# Fitting a minibinder to a Gemmatimonas outer membrane protein

The target, an outer membrane protein from Gemmatimonas: MIARFARFAAAAALVAALPLTASAQFAKGDRVGTVNFMTGGDYNGSGVGVQAEWGILPIGKATLGIGGFVGYQSDSETYGTFKASNSVMPFMAIGNVHFPIASQPKLDLYAGASVGIIRVSWDSNVPAAYNVDGSDTDTGFGIQGGARYWFGSKLGLNGQIGIGDIPLLHAGLSLKF

The starting 75-residue minibinder: DEESEEIIAELKEALAEIRAQMKIVEAQLLVLKAIPAKGAKEKMALFQERRPYFAPLGNLDADEQEVEAELRRRQ

Predicted structure:
Amino acid sequence: MIARFARFAAAAALVAALPLTASAQFAKGDRVGTVNFMTGGDYNGSGVGVQAEWGILPIGKATLGIGGFVGYQSDSETYGTFKASNSVMPFMAIGNVHFPIASQPKLDLYAGASVGIIRVSWDSNVPAAYNVDGSDTDTGFGIQGGARYWFGSKLGLNGQIGIGDIPLLHAGLSLKF
Amino acid sequence: DEESEEIIAELKEALAEIRAQMKIVEAQLLVLKAIPAKGAKEKMALFQERRPYFAPLGNLDADEQEVEAELRRRQ
Repeated sequence: MIARFARFAAAAALVAALPLTASAQFAKGDRVGTVNFMTGGDYNGSGVGVQAEWGILPIGKATLGIGGFVGYQSDSETYGTFKASNSVMPFMAIGNVHFPIASQPKLDLYAGASVGIIRVSWDSNVPAAYNVDGSDTDTGFGIQGGARYWFGSKLGLNGQIGIGDIPLLHAGLSLKF
Repeated sequence: DEESEEIIAELKEALAEIRAQMKIVEAQLLVLKAIPAKGAKEKMALFQERRPYFAPLGNLDADEQEVEAELRRRQ
């Protein structure tokens, strides 16, 4: 019991000792790039996405960020002699409001929305009578909430949940540049 | 010789049953393909609805080819 608490307290103390002012959560002028693994949502499958976000405007204690997101998500399956896949490439503008938590200075929570275009594709090797391969584009929309945890002034973890035309779960790395 | 004729008859009956089952799966796929879709999201959703039927159709196609090959060997 005591030894376990001591190790947990030591780990928490090391994290808490990182410079707070140099790694402030998310503020005007910040520029954050993120690379995420993504999975789930309406289109299923998995993929990767990259985004960039700029802090542009304080709103009370919160900060508005805007940016862009590009991803690729694919779901493939083999069915005996047949194979089928579908994929989605979102190209989205993002807007997030970031909420500081004073007691958790390394934690950057946010919620926001995305809008842009999606390119969907589907293909298979089944006979054309049953399916014709194709692709098309549409307006894409999403609502997201997530968190970044900053190890230091430049590098952090990102986690995000999304609904709409963006994948359900995102996990990856963020870098202030 | 008489035994061989019984095997051929069984294979022909199995082939007919395989083809009947294929028609059922094909009909389901054709119904889904006939649903109109104007937007990219609707087209993708209908493709995703068709995917589960590809497995039984692929298995039946493989079975049909096997039975046809066996019939050719025996005739």

The binder's second helix lies across the target's strands and neighbouring loops, while its first helix meets the loop carrying target Tyr130. All structures and binding effects here come from prediction, not laboratory measurement. Each round modifies the current lead, initially the starting design.

## Helix 2 and the strands

How do G39A, K41R and F47L affect binding? Predicted binding suffers, and the variant cannot be placed reliably. Binder Phe47 rests against target Trp122, and Lys41 pairs with target Asp165, but no single substitution can be blamed.

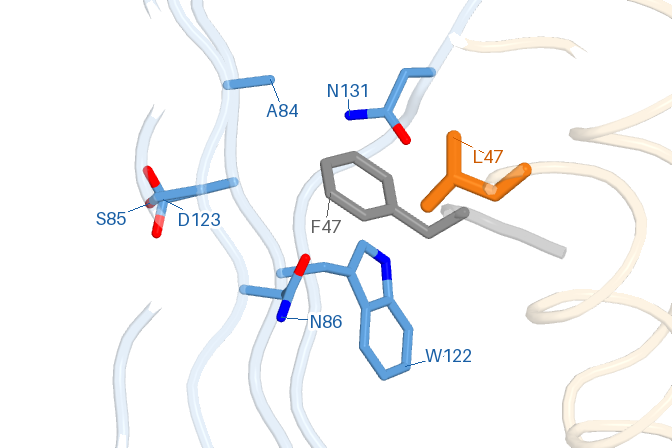
F47L overlaid on the earlier pose near target Asn86 and Trp122, with the old side chain gray, the new orange and target residues blue. In every panel, a dashed line is a polar contact in that particular model; only those that persist from model to model count as bonds in the text.

Are A40S, K41N and A55L expected to enhance or reduce affinity? Reduce it, with the binding position uncertain. Short, neutral asparagine probably cannot replace Lys41's salt bridge, though the small alanines against target Asp138 and Tyr79 change too.

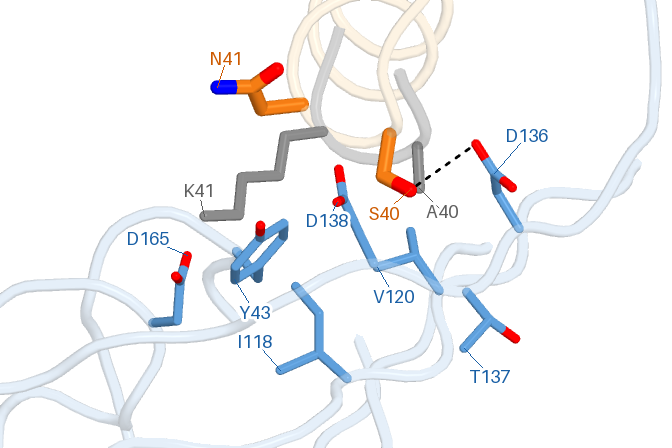
A40S and K41N near target Asp138 and Asp165.

Do K41R and R51Q make a weaker binder? Yes, by prediction, and no dependable pose emerges. Binder Arg51 normally pairs with target Asp75 and Glu77 and hydrogen-bonds to Tyr79 and Asn86. Glutamine lacks the charge for that acidic patch, a plausible contributor.

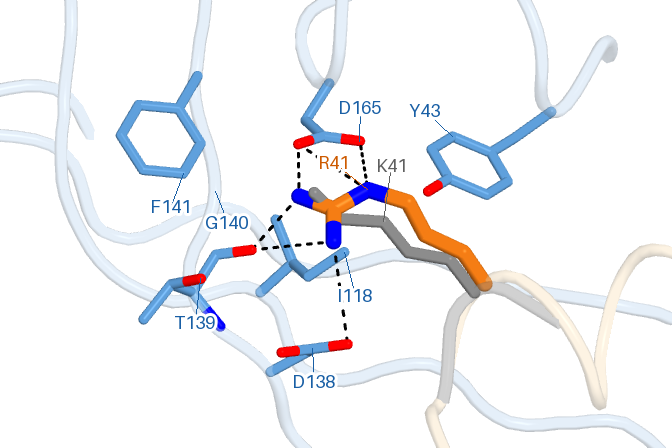
K41R near target Ile118, Asp138 and Asp165.

What do A40G and Q48H do to binding? Modelled binding worsens, so the starting design stays. Gly40 trades alanine's packing on target residues 136–138 for a backbone hydrogen bond, while His48 bonds to target Asn86 instead of Tyr43's backbone. Glycine may also loosen the helix.

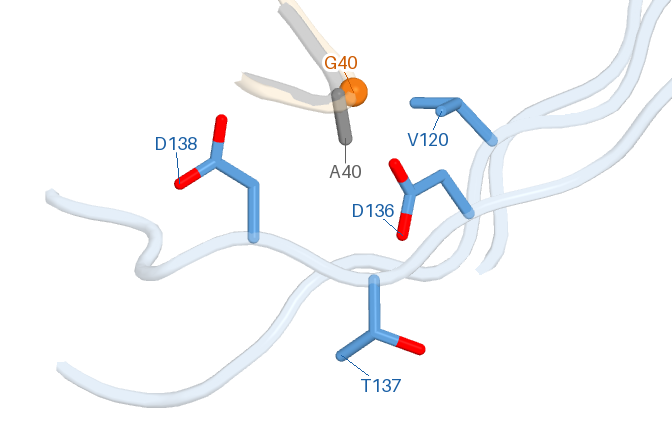
A40G beside target Asp136, Thr137 and Asp138.

## The Tyr79 and Tyr130 loops

Should F54I and N59Y raise or lower affinity? They are predicted to raise it greatly, and this becomes the current lead. Ile54 keeps most of phenylalanine's contacts, including target Tyr79 and Val126. Where Asn59 only grazed target Gly80, Tyr59 covers both Gly80 and Tyr79. The added aromatic surface may help, though neither substitution is tested alone.

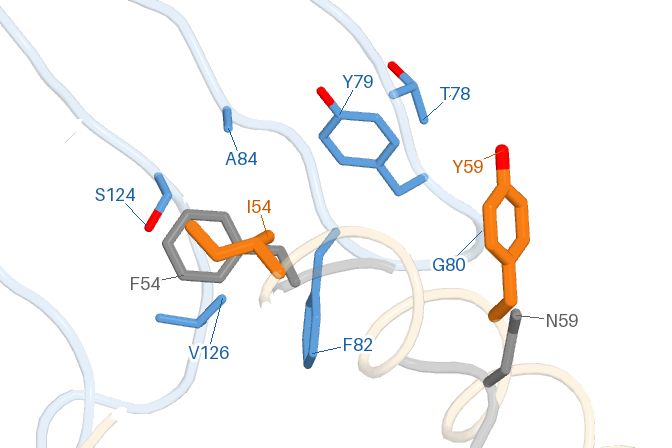
F54I and N59Y around target Tyr79, Gly80 and Val126.

Is the binder weaker with E26R and P52V? No, it is predicted to be stronger, and both carry forward. Arg26 still leans on target Tyr130 but lacks glutamate's hydrogen bond, and position 52 makes no lasting target contact either way. The contacts offer little explanation; removing proline may steady helix 2.

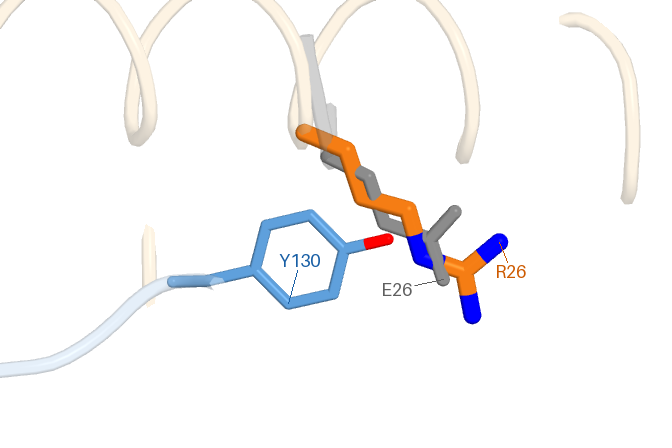
E26R beside target Tyr130.

## Along the face of helix 2

What is the effect of M44V and L57P? Predicted binding falls sharply, leaving no trustworthy pose. Valine probably cannot match Met44's reach among target Tyr43, Asn86 and Val120, and proline may distort the helix where Leu57 meets target Phe82.

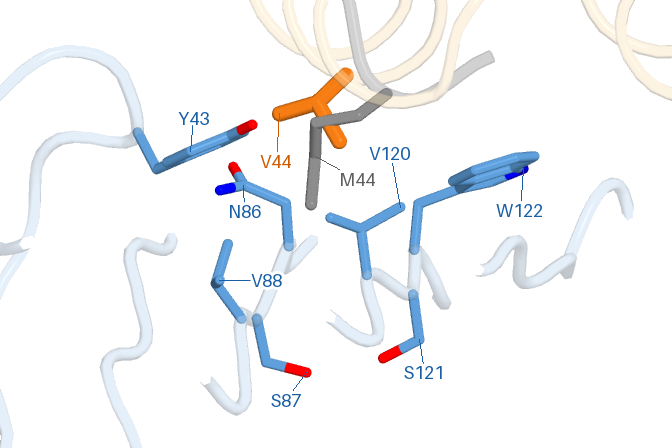
M44V near target Tyr43, Asn86 and Val120.

Would I54L and A62L enhance or reduce affinity? A large reduction is expected. Leu54 touches the same target residues as isoleucine, Tyr79 and Val126, and Leu62 adds target Thr81 to alanine's Gly80 contact. Binder Arg51 loses a hydrogen bond to target Ala84, but that hardly explains so large a drop.

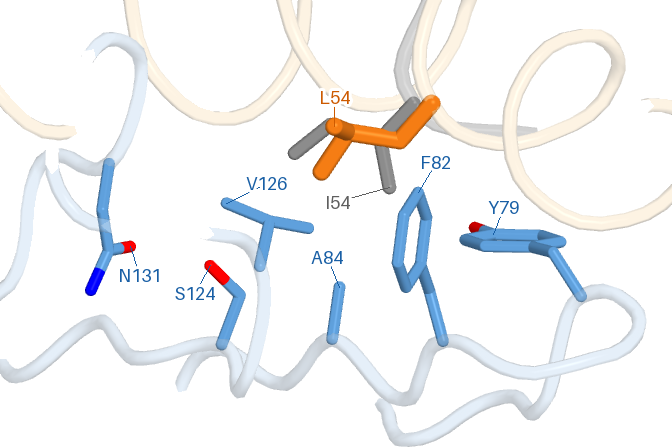
I54L near target Tyr79 and Val126.

Do A40Y and R51L weaken binding? Yes, severely, in the model. Tyr40 reaches target Ile118 and Asp165, apparently crowding binder Lys41, which loses its hold on Ile118, Asp138 and Thr139. Leu51 forfeits arginine's salt bridge and hydrogen bonds, only brushing target Tyr79 and Ala84.

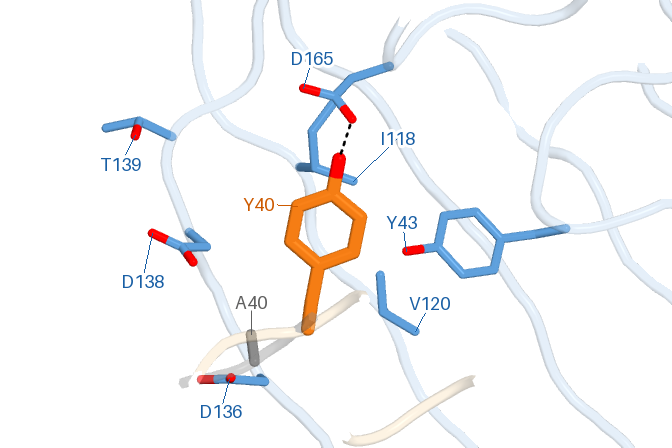
A40Y among target Ile118, Val120 and Asp165.

How does binding respond to Q48M, R50M and L57Y? It is predicted to improve, and all three join the current lead. Met48 replaces a hydrogen bond to target Tyr43 with packing, and Met50 settles against target Val132, which arginine only skimmed. Tyr57 keeps leucine's contact with target Phe82 and adds Val126, Pro127 and Tyr130. Together they plausibly cover more nonpolar surface.

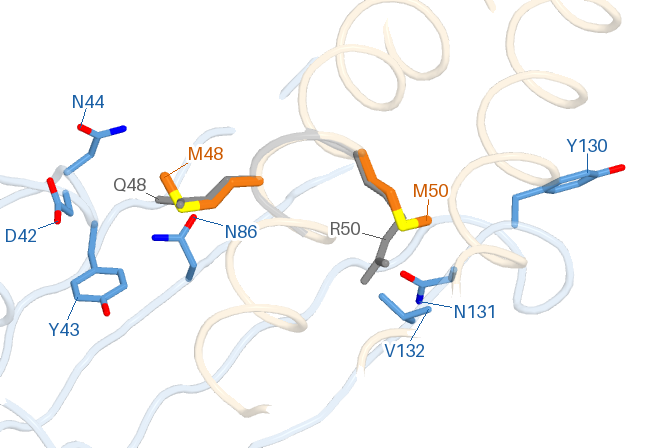
Q48M and R50M near target Tyr43 and Val132.

## Both helices and the target's aromatic rings

Are L30V and Y57V likely to strengthen or weaken binding? The prediction is much weaker binding. Val30 touches target Tyr130 just as leucine did, but Val57 retains only target Phe82. This suggests that tyrosine's span between the two loops matters.

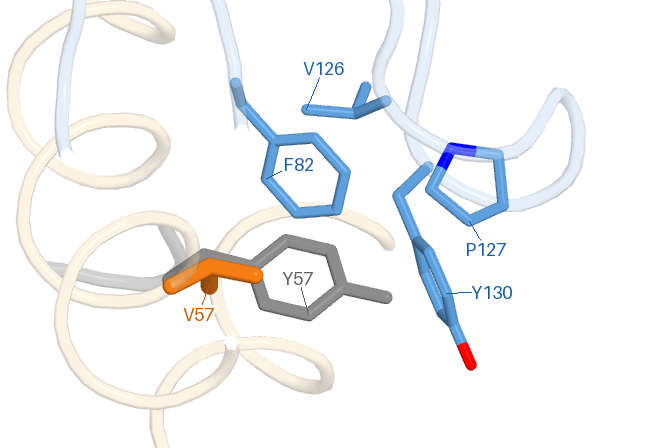
Y57V near target Phe82, Val126, Pro127 and Tyr130.

Does the binder lose affinity with R51T and A55T? Yes, a great deal, as computed. Thr55 keeps alanine's contact with target Tyr79, whereas Thr51 loses arginine's bonds to target Asp75, Tyr79 and Asn86. Like glutamine and leucine, threonine is shorter and uncharged, which may explain the setback.

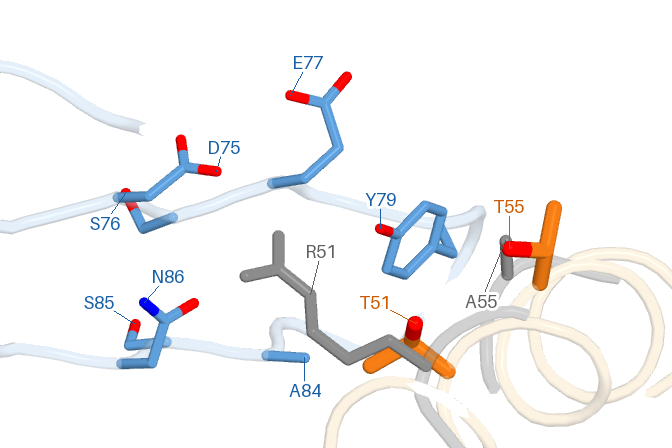
R51T and A55T near target Asp75, Tyr79 and Asn86.

What effect do L29N, L30F and K41L have? Predicted binding suffers badly, and the binder docks differently. Both helix 1 leucines had touched target Tyr130; now Asn29 has no consistent partner and Phe30 lies by target Glu77 and Tyr79. Leu41 gives up lysine's contacts. Losing these separate footholds together may permit the shift.

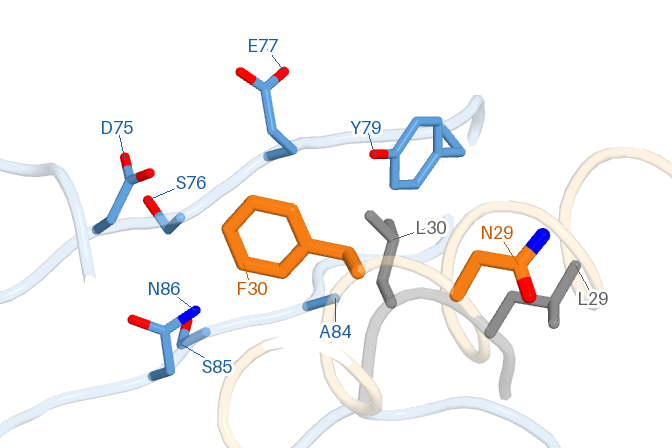
L30F and L29N, with the two designs superimposed, near target Glu77, Tyr79 and Ala84.

Are G58H and Y59E expected to raise or lower affinity? Lower it substantially. His58 gains contacts with target Tyr79, Gly80 and Phe82, but glycine's backbone hydrogen bond to target Thr81 disappears, as does binder Asp61's bond to it. Glu59 abandons tyrosine's packing. This turn seems to prefer a close backbone approach with a ring alongside.

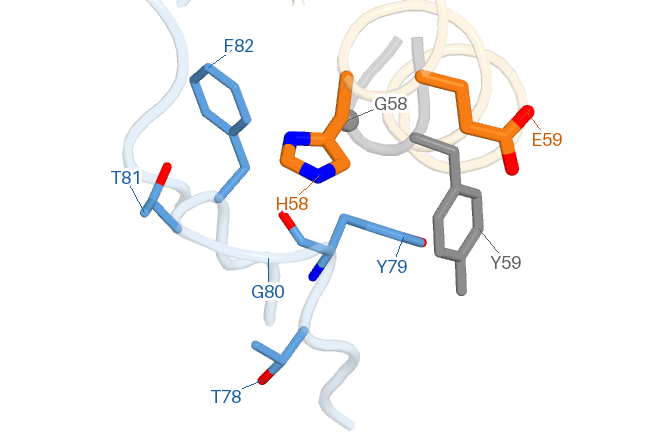
G58H and Y59E beside target Tyr79, Gly80 and Thr81.

Do K41R, D61L and Q65E give a weaker binder? Yes, according to the model. Arg41 keeps the salt bridge to target Asp165 and adds one to Asp138, but loses packing on Ile118. Leu61 touches target Thr81 without aspartate's hydrogen bond, and Glu65 loses glutamine's faint contact there. Extra charge pairing apparently does not offset the other changes.

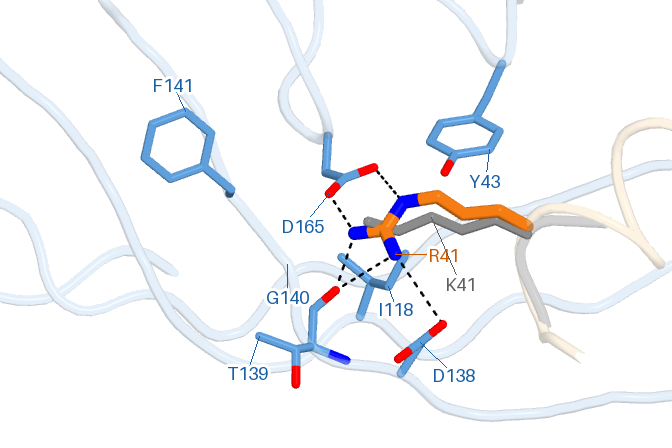
K41R near target Ile118, Asp138 and Asp165.

## What the target wants

The best design combines E26R, Q48M, R50M, P52V, F54I, L57Y and N59Y. It is predicted to bind far better than the start, with a confidently modelled interface.

Its sequence: DEESEEIIAELKEALAEIRAQMKIVRAQLLVLKAIPAKGAKEKMALFMEMRVYIAPYGYLDADEQEVEAELRRRQ

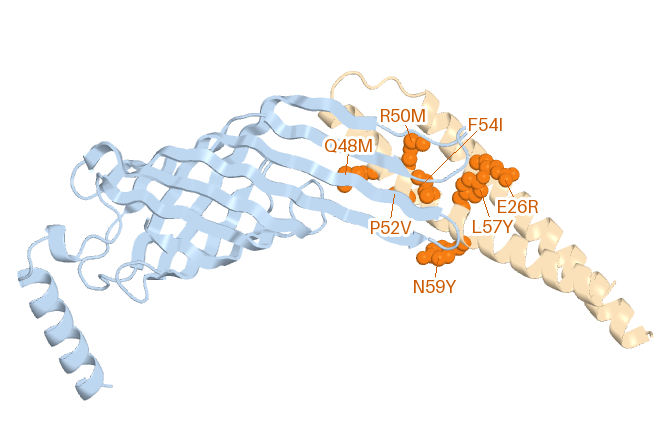
The final complex, with the target pale blue, the binder pale orange and side chains that differ from the start as orange spheres.

The predictions favor two long, positive binder side chains: Lys41 against target Asp165 and Ile118, and Arg51 against target Asp75, Tyr79 and Asn86. Between them, binder Met44, Phe47 and Met48 provide nonpolar packing around target Tyr43 and Trp122.

At the loops, they favor binder Tyr57 bridging target Phe82 and Tyr130, Ile54 and Tyr59 against target Tyr79, and Met50 on target Val132. Binder Leu29 and Leu30 cover target Tyr130, while Gly58 and Asp61 hydrogen-bond to target Thr81.

Since substitutions always come in groups, individual preferences remain inferences. The predictions argue against neutral residues at binder positions 41 and 51, shrinking 44 or 57, enlarging the small residues at 40, 55, 58 and 62, and putting proline within helix 2.